# A minibinder against a Velvet domain, side chain by side chain

Our target is a Velvet domain-containing protein from Coleophoma.

Target sequence: MLGLAVQPPVRARPGMALYPPPVATLSSNVDMFDELSRIWVVATLVQHNGDVVADRVTGSLSDSAHPMPRALSTHREQAYFCFPNLVIRCPGTYRLRITMMRMDNASHTASPVRVEEQVETVTITVADVECRQPKMTSAERSYLRALRSDGLNIPSPS

Starting minibinder sequence: MERERRLRLAEEVAAAAANEIRQIEEEGDFSDMKTIAWNIAALEYLLAGQPDAERYRPTLRRIQELVQQGNFKGARKVAEDLLRELQQ

Computed backbone of the complex, before any changes:
């Protein structure tokens, strides 16, 4: 099951990297360790009406599945996906849509790709105003702390 | 429903692929090379169910060839043209 452990900020400035970075997770009751190497996600910037606005976002919009670090392994979450350098260029109201895909070797068709799940983030209001310091939940802060301890390079807020 | 959903997903995947190629061309960031190949494979799957499926196959092949040749400016142009076509 695809979920969000860290939401993007509800308010952002054009041209500045989103902080906190969105972090998606894959949860399962079944051990998926051998399948993670075939799983990836795509993040897409959309308006509230669902329109894709590809020209308004930069940064890494794809990520492969990363095994969940030991500090977080007490949950059923088995992998994470992180988007640490997303920048929205234009003022507006958006969401990120995250789509999970899997490369399937046992194909019934010519194509080995399956589209598994989608989730959407909270609404991000982008305006050229002074941003307050992002307020993460205590759970989100603990999550990012654990990922940083495992070596994930997440830039600090400016 | 499935055809409409596939077309919307194809637009989303094409946008990601075009952006990944742009990052290589503009910034020299090759970290996304694996996901470019995966996203092209996803586009082939998503577009296979469309009435014009056969006309997209040469375009997808062309993007992959240009990426393999290191012609990221050319690959970006073809990928961005595909995205505009999918948005019509």
């Amino acid at each position: 099951m695809l979920g969000l452990a860290v939401q993007p900020p509800v308010r952002a400035r054009p041209g500045m990297a989103l902080y906190p970075p969105p972090v998606a997770t894959l949860s399962s009751n079944v051990d998926m360790f051998d399948e993670l190497s075939r799983i990836w996600v795509v993040a897409t910037l959309v308006q509230h009406n669902g329109d894709v606005v590809a020209d308004r976002v930069t940064g890494s919009l794809s990520d492969s599945a990363h095994p969940m670090p030991r500090a977080l392994s007490t949950h059923r979450e088995q992998a994470y996906f992180c988007f640490p350098n997303l920048v929205i260029r234009c003022p507006g109201t958006y969401r990120l849509r995250i789509t999970m895909m899997r490369m399937d070797n046992a194909s019934h068709t010519a194509s080995p790709v399956r589209v598994e799940e989608q989730v959407e983030t909270v609404t991000i209001t982008v305006a050229d105003v002074e941003c307050r310091q992002p307020k993460m939940t205590s759970a989100e802060r603990s999550y990012l702390r654990a990922l940083r301890s495992d070596g994930l390079n997440i830039p600090s807020p400016s | 429903m499935e055809r409409e959903r596939r077309l919307r997903l194809a637009e989303e995947v094409a946008a990601a692929a075009a952006n990944e190629i742009r990052q290589i061309e503009e910034e020299g960031d090759f970290s996304d090379m694996k996901t470019i190949a995966w996203n092209i494979a996803a586009l082939e799957y998503l577009l296979a169910g469309q009435p014009d499926a056969e006309r997209y196959r040469p375009t997808l092949r062309r993007i992959q060839e240009l990426v393999q040749q290191g012609n990221f400016k050319g690959a970006r142009k073809v990928a961005e043209d595909l995205l505009r076509e999918l948005q019509q």

All the structures and binding effects that follow are predicted by computation, and none is measured.

## The face of helix 1

We begin with E11K/N19F/P58A in the binder, and predicted binding is greatly reduced. On helix 1, E11 rests against the target's V52, a contact the lysine does not keep. The binder's N19 hydrogen-bonds to the backbone of the target's G59. Phenylalanine spreads over T58, G59 and L61 in that same target loop, but its ring cannot replace the bond. Position 58 of the binder, on helix 3, has no steady contact with either side chain. Losing the backbone bond may be costly, though we cannot separate the three replacements. The starting design remains the running best.

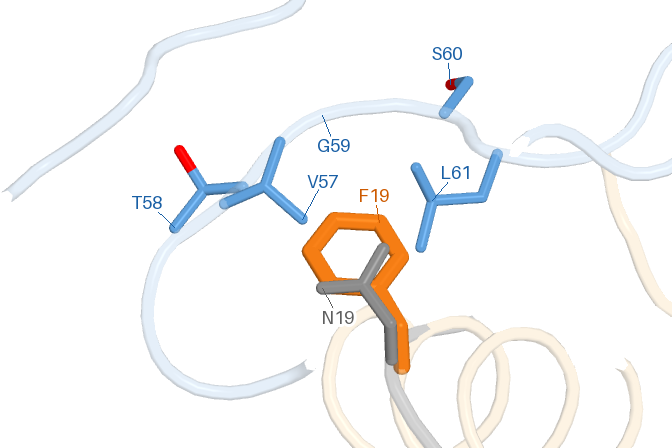
N19F beside the target's T58, G59 and L61, with the old side chain in gray, the new one in orange and target residues in blue. The close-ups each come from a single predicted structure, whose polar contacts are dashed; the text counts only contacts that most of the models share.

Round two makes a single replacement, A16V, and predicted binding is greatly improved. The alanine, midway along helix 1, touches the target's V42. Valine keeps that contact and also reaches the target's L61. Along the helix, hydrogen bonds appear from E12 to the target's T44 and from Q23 to the backbone of the target's G59. The extra methyl groups probably fill a small hydrophobic space and help seat the helix. We carry A16V forward.

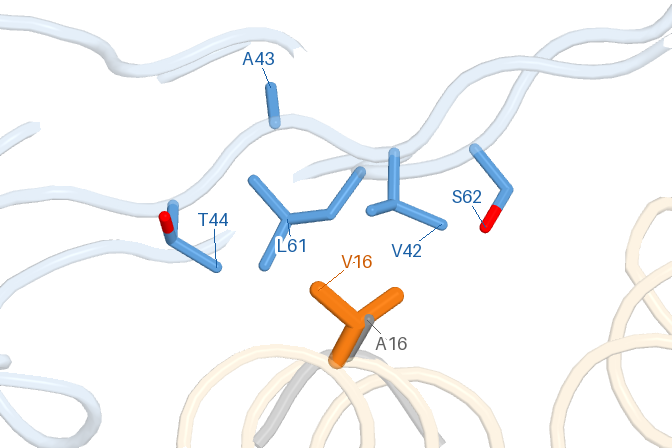
A16V among the target's V42, T44 and L61.

Next comes E12D, one helical turn away, which reduces predicted binding. Aspartate keeps both the salt bridge to the target's R97 and the hydrogen bond to its T44. It is a carbon shorter, though, and gives up the glutamate's contact with the target's V52, while the binder's W38 loses touch with the target's S64. Preserving the charge is apparently not enough here, so the running best keeps its glutamate.

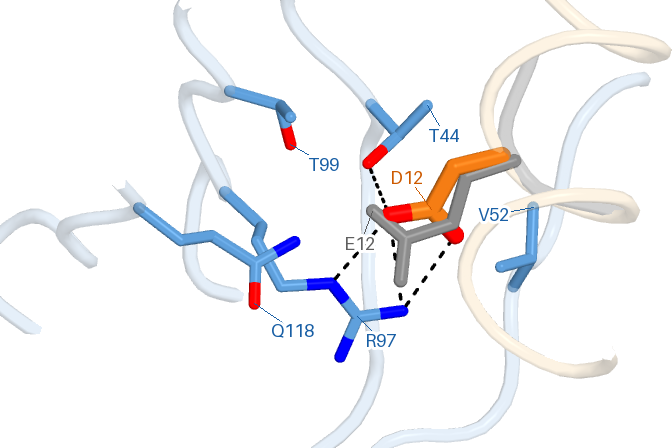
E12D with the target's T44, V52 and R97.

## Helices 1 and 2 across the target's strands

With N19F/W38H/N39H in round four, predicted binding is sharply reduced. The model cannot place this variant reliably, so we can only consider what is taken away. N19 bonds to the backbone of the target's G59. On helix 2, W38 lies against the target's W40, S64 and M103, and N39 hydrogen-bonds to the target's W40 and S62. Disturbing both helices at once may be too much. N19F has now appeared in two large losses, but always with other replacements.

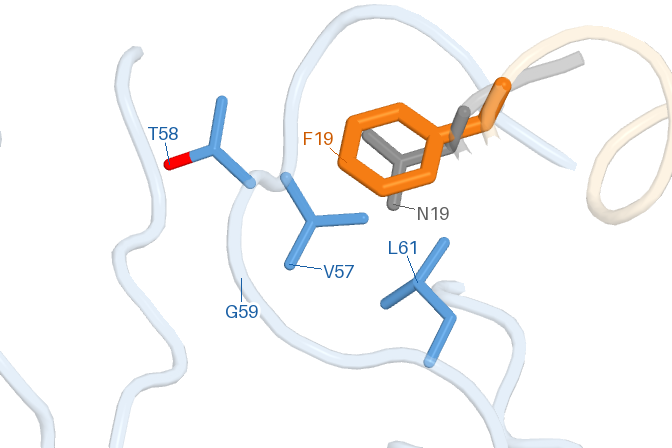
N19F next to the target's V57, T58, G59 and L61.

Round five combines E12D/N39H/Y45S and leaves predicted binding essentially unchanged. D12 holds the salt bridge to the target's R97 and hydrogen-bonds to its T44 and Q118. H39 keeps the bond to the target's S62 and leans on its W40 and V42, but no longer bonds to W40. Farther along helix 2, serine preserves the tyrosine's contacts with the target's S111 and V113 and adds a hydrogen bond to the V113 backbone. Since E12D alone is a loss, something here appears to compensate. We carry none of it forward.

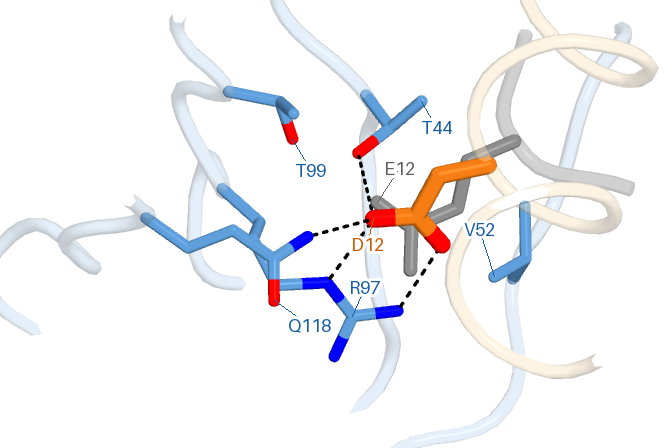
E12D amid the target's T44, R97 and Q118.

Predicted binding is also about unchanged for R22K/W38D/Y45S. Lysine at binder position 22 loses the arginine's contact with the target's T58 and still puts a positive charge near the target's R89. Aspartate at 38 touches the target's W40 but not its S64 or M103. S45 again bonds to the backbone of the target's V113. Either the large tryptophan matters less than its contacts suggest, or gains and losses cancel. The running best still has only A16V.

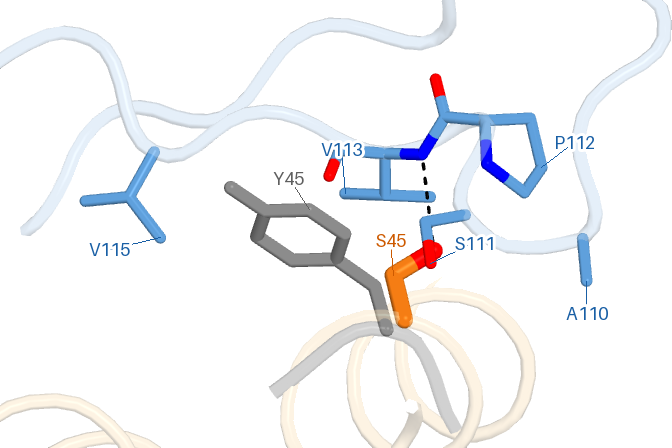
Y45S alongside the target's S111, P112 and V113.

Round seven brings V16W/R22E/Q23L, and predicted binding is greatly reduced. There is no trustworthy structure in which to read new contacts. In the running best, V16 fits against the target's V42 and L61, R22 touches the target's T58, and Q23 bonds to the backbone of the target's G59. Tryptophan is plausibly too large for the valine's space, and a leucine side chain cannot form the glutamine's bond, but both explanations are inferences.

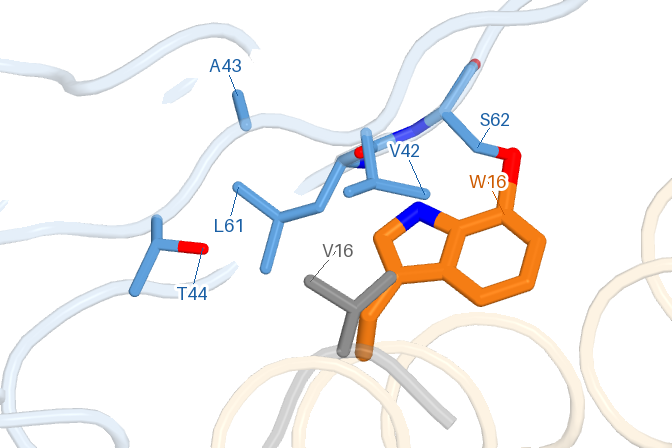
V16W with the target's V42, T44, L61 and S62.

Back on helix 2, T35I leaves predicted binding effectively unchanged. Threonine touches the target's S62, and isoleucine extends that contact to the neighboring D63. Meanwhile, Q23 loses its bond to the target's G59, and W38 its contact with the target's S64. A larger hydrophobic group probably has little to gain beside such polar residues. The threonine stays.

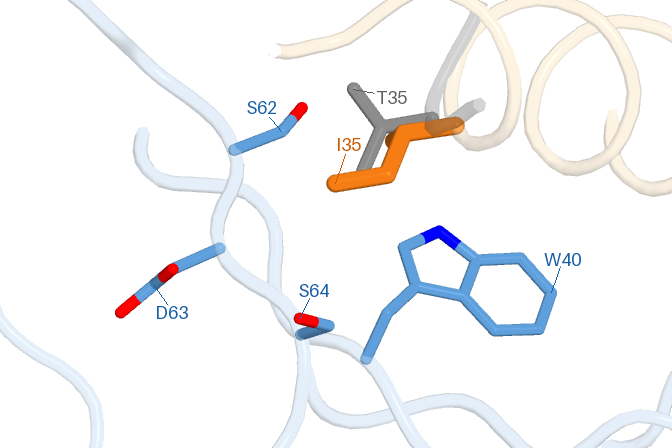
T35I near the target's W40, S62, D63 and S64.

For E12L/V16P/Q23R, in round nine, predicted binding is strongly reduced. No dependable bound arrangement emerges, so we reason from chemistry. Leucine cannot supply the salt bridge that E12 makes to the target's R97, nor its side-chain hydrogen bonding. Proline lacks a backbone NH and tends to disrupt a helix, here just where it meets the target's V42 and L61. Arginine replaces a glutamine that bonds to the target's G59. Any of these could contribute, and all are set aside.

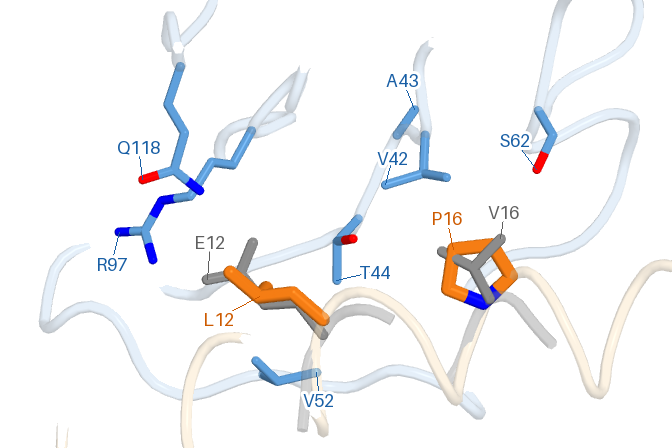
E12L and V16P facing the target's V42, T44, V52 and R97.

## The target's loops around R89 and S111

Round ten tests R22E/Q23V/Y45W, and predicted binding is greatly reduced. The contacts look rather attractive. E22 trades the arginine's touch on the target's T58 for a salt bridge with the target's R89, removing a like-charge pairing. W45 covers the target's V115 as well as its S111 and V113. V23 still touches the target's G59, though without the backbone hydrogen bond. These contacts do not explain so large a loss, and they remind us that a new salt bridge does not guarantee a better prediction.

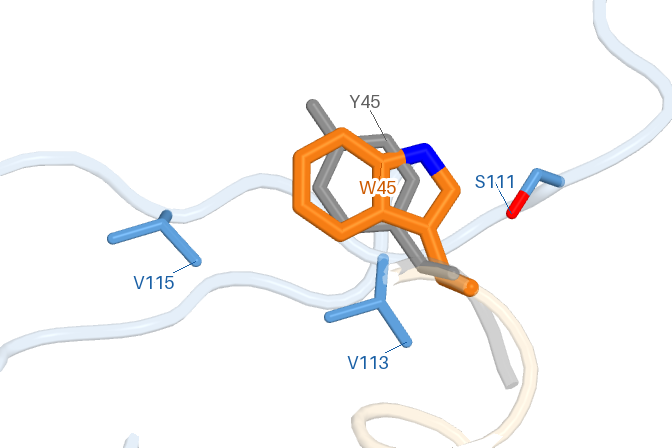
Y45W against the target's S111, V113 and V115.

Now take A48E, on helix 2: predicted binding is about unchanged. Alanine has no lasting contact with the target, whereas glutamate reaches out to hydrogen-bond with the target's S111. A bond at the rim of an interface competes with water, which may be why it adds so little. The running best keeps alanine.

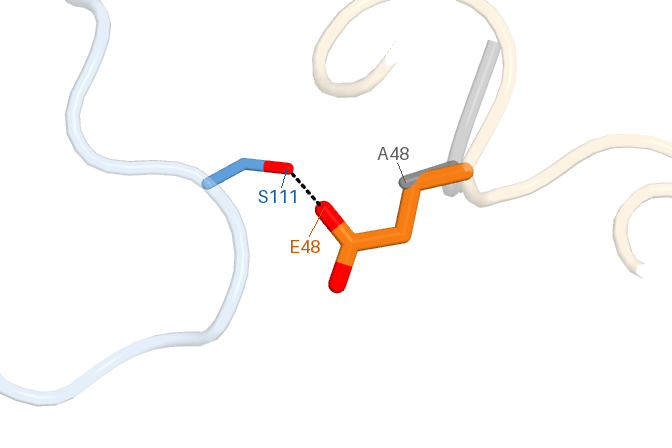
A48E and the target's S111.

R22Y, in round twelve, likewise leaves predicted binding essentially unchanged. Tyrosine removes the positive charge near the target's R89, but it only grazes that residue and the target's T58, where arginine makes firmer contact. The binder's Q23 also loses its bond to the target's G59. Relief of repulsion may balance the lost contacts, or this position may simply contribute little. The arginine stays.

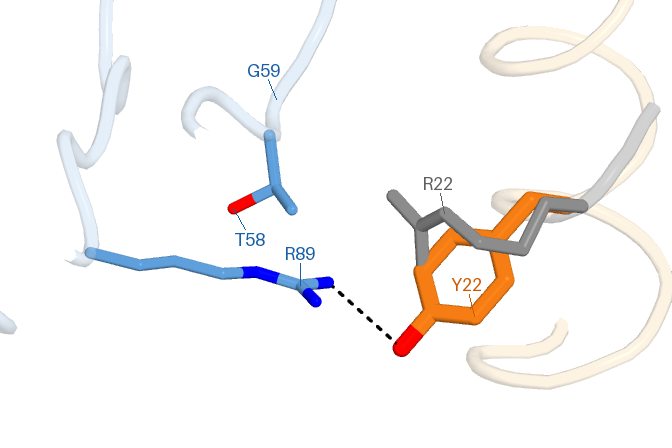
R22Y by the target's T58, G59 and R89.

## The strand surface around T44 and W40, and its rim

Round thirteen joins E12D/E25A/Y45S, and predicted binding is improved. D12 gives up the target's V52 but keeps the salt bridge to its R97, makes a backbone hydrogen bond with its T44 and bonds to its Q118. S45 adds the bond to the backbone of the target's V113 that tyrosine lacks. Binder position 25 makes no steady contact before or after, although alanine generally favors a helix.

Other contacts of helix 1 shift too. L9 meets the target's Q118, and N19 exchanges its bond to the target's G59 for bonds to the backbone at A54 and V57. No single replacement gets the credit, least of all E12D, which is a loss by itself. All three join A16V in the running best.

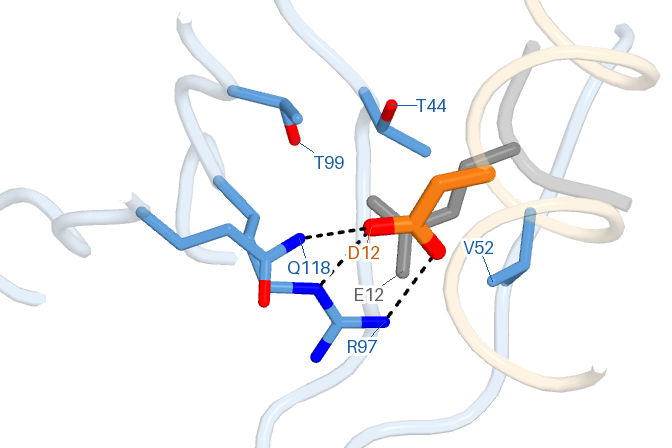
E12D surrounded by the target's T44, R97, T99 and Q118.

On this new background, N39H reduces predicted binding. Asparagine hydrogen-bonds to the target's W40 and S62, while histidine retains only the bond to S62. The compact amide seems to suit this pair of partners better than the ring does. That suggests a reading of round five, where H39 also lacks the bond to W40 and may be canceling a gain from its companions. We keep N39.

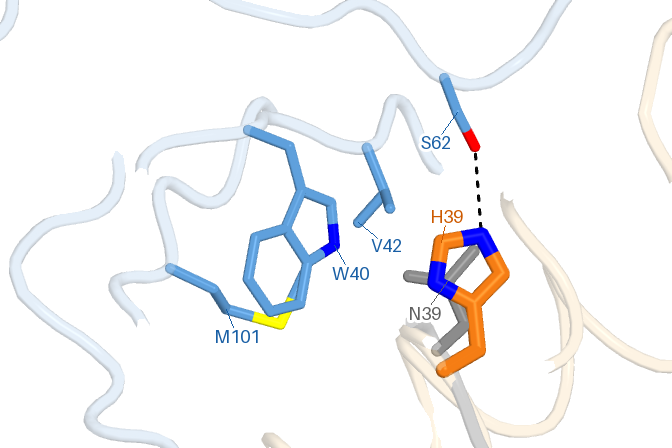
N39H with the target's W40, V42, S62 and M101.

Near the start of helix 1, R5M leaves predicted binding about unchanged. The arginine only brushes the target's V115, and methionine finds no stable partner. With so little contact to lose, the position appears to tolerate either side chain, and the replacement is not kept.

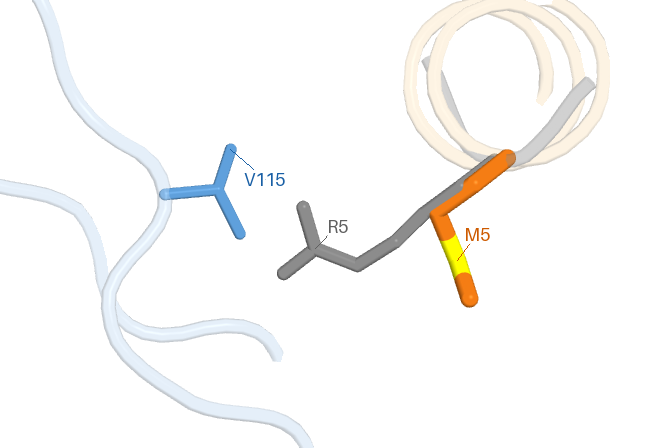
R5M near the target's V115.

Round sixteen restores the original alanine with V16A, and predicted binding is reduced. In the running best, valine touches the target's V42 and T44, whereas alanine reaches only V42. The binder's A15 comes away from the target's A54, and N19 drops its bonds to the target's A54 and V57 and returns to G59. We have now seen this replacement alone in both directions, and both comparisons favor valine, probably because it helps position its neighbors as well as filling space.

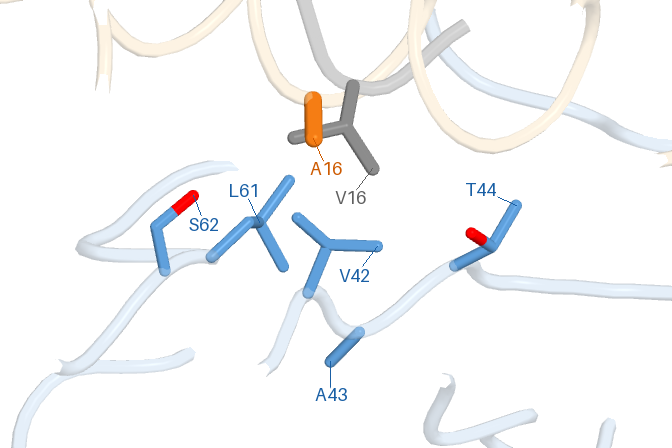
V16A opposite the target's V42, T44 and L61.

With A42W, on helix 2, predicted binding is greatly reduced. Alanine sits against the target's V113. Tryptophan keeps that contact and extends across the target's W40, M101, R102 and M103. Look at the rest of the binder, though: S45 loses its backbone bond to the target's V113, L46 leaves the target's V115, and A15 leaves the target's A54. The large ring seems to act as a wedge, making its own contacts at the expense of both helices. The alanine stays.

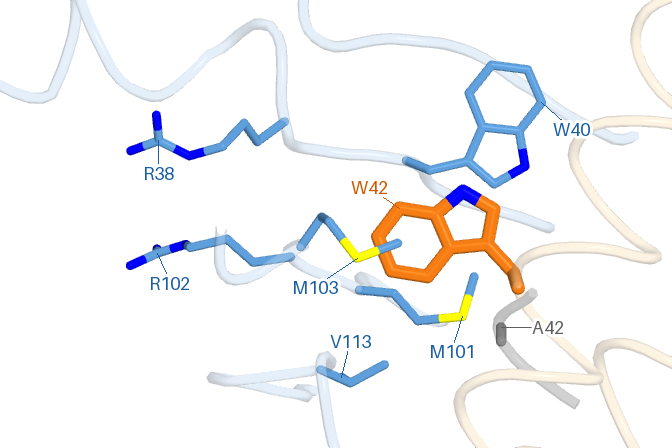
A42W among the target's W40, M101, M103 and V113.

In round eighteen, E44D leaves predicted binding effectively unchanged. This glutamate on helix 2 has no persistent contact with the target, and aspartate just skims the target's A110. The charge is the same and the position is peripheral, which probably explains the result. The running best stays as it is.

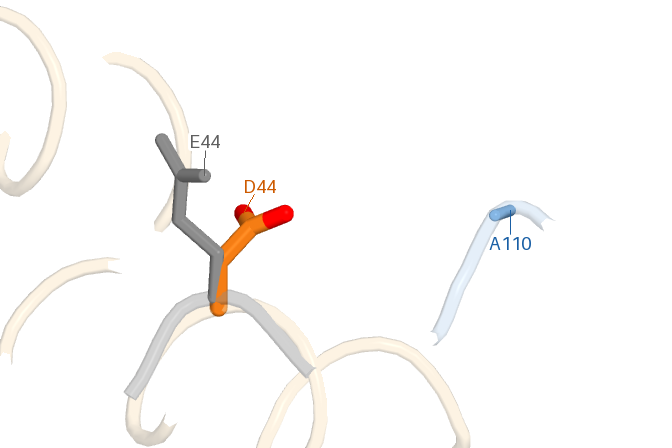
E44D beside the target's A110.

## The whole interface

The best design overall is the one from round thirteen. It carries E12D/A16V/E25A/Y45S, its interface is modelled with confidence, and its predicted binding is greatly improved over the start.

Final minibinder sequence: MERERRLRLAEDVAAVAANEIRQIAEEGDFSDMKTIAWNIAALESLLAGQPDAERYRPTLRRIQELVQQGNFKGARKVAEDLLRELQQ

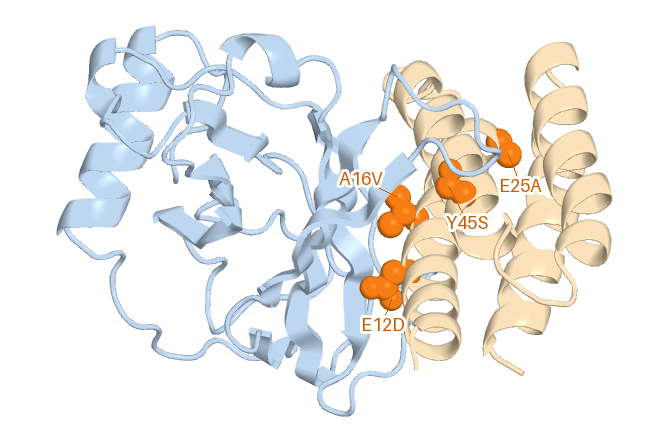
The whole final complex, with the target in pale blue, the binder in pale orange and the side chains of E12D/A16V/E25A/Y45S as orange spheres.

So what does this target want from a binder? On helix 1, the predictions most clearly favor a modest hydrophobic side chain at position 16, with valine beating alanine against the target's V42. The best-ranked designs also keep an acid at 12, facing the target's R97 and T44. Its length depends on context, since aspartate loses alone yet belongs to the best combination. They keep amides at 19 and 23 as well, able to hydrogen-bond to the backbone of the target's loop from A54 to G59, though those positions are never tested alone.

On helix 2, the predictions favor asparagine at 39, bridging the target's W40 and S62, and a small residue at 42. Serine at 45 consistently bonds to the backbone of the target's V113, but its own contribution is not isolated. The single replacements at binder positions 5, 22, 35, 44 and 48 make little predicted difference.

The predictions argue against histidine at 39 and tryptophan at 42 and, less directly, against phenylalanine at 19 and tryptophan or proline at 16. Overall, they favor side chains that let both helices lie close to the target and keep their hydrogen bonds, over larger ones that merely touch more of its surface.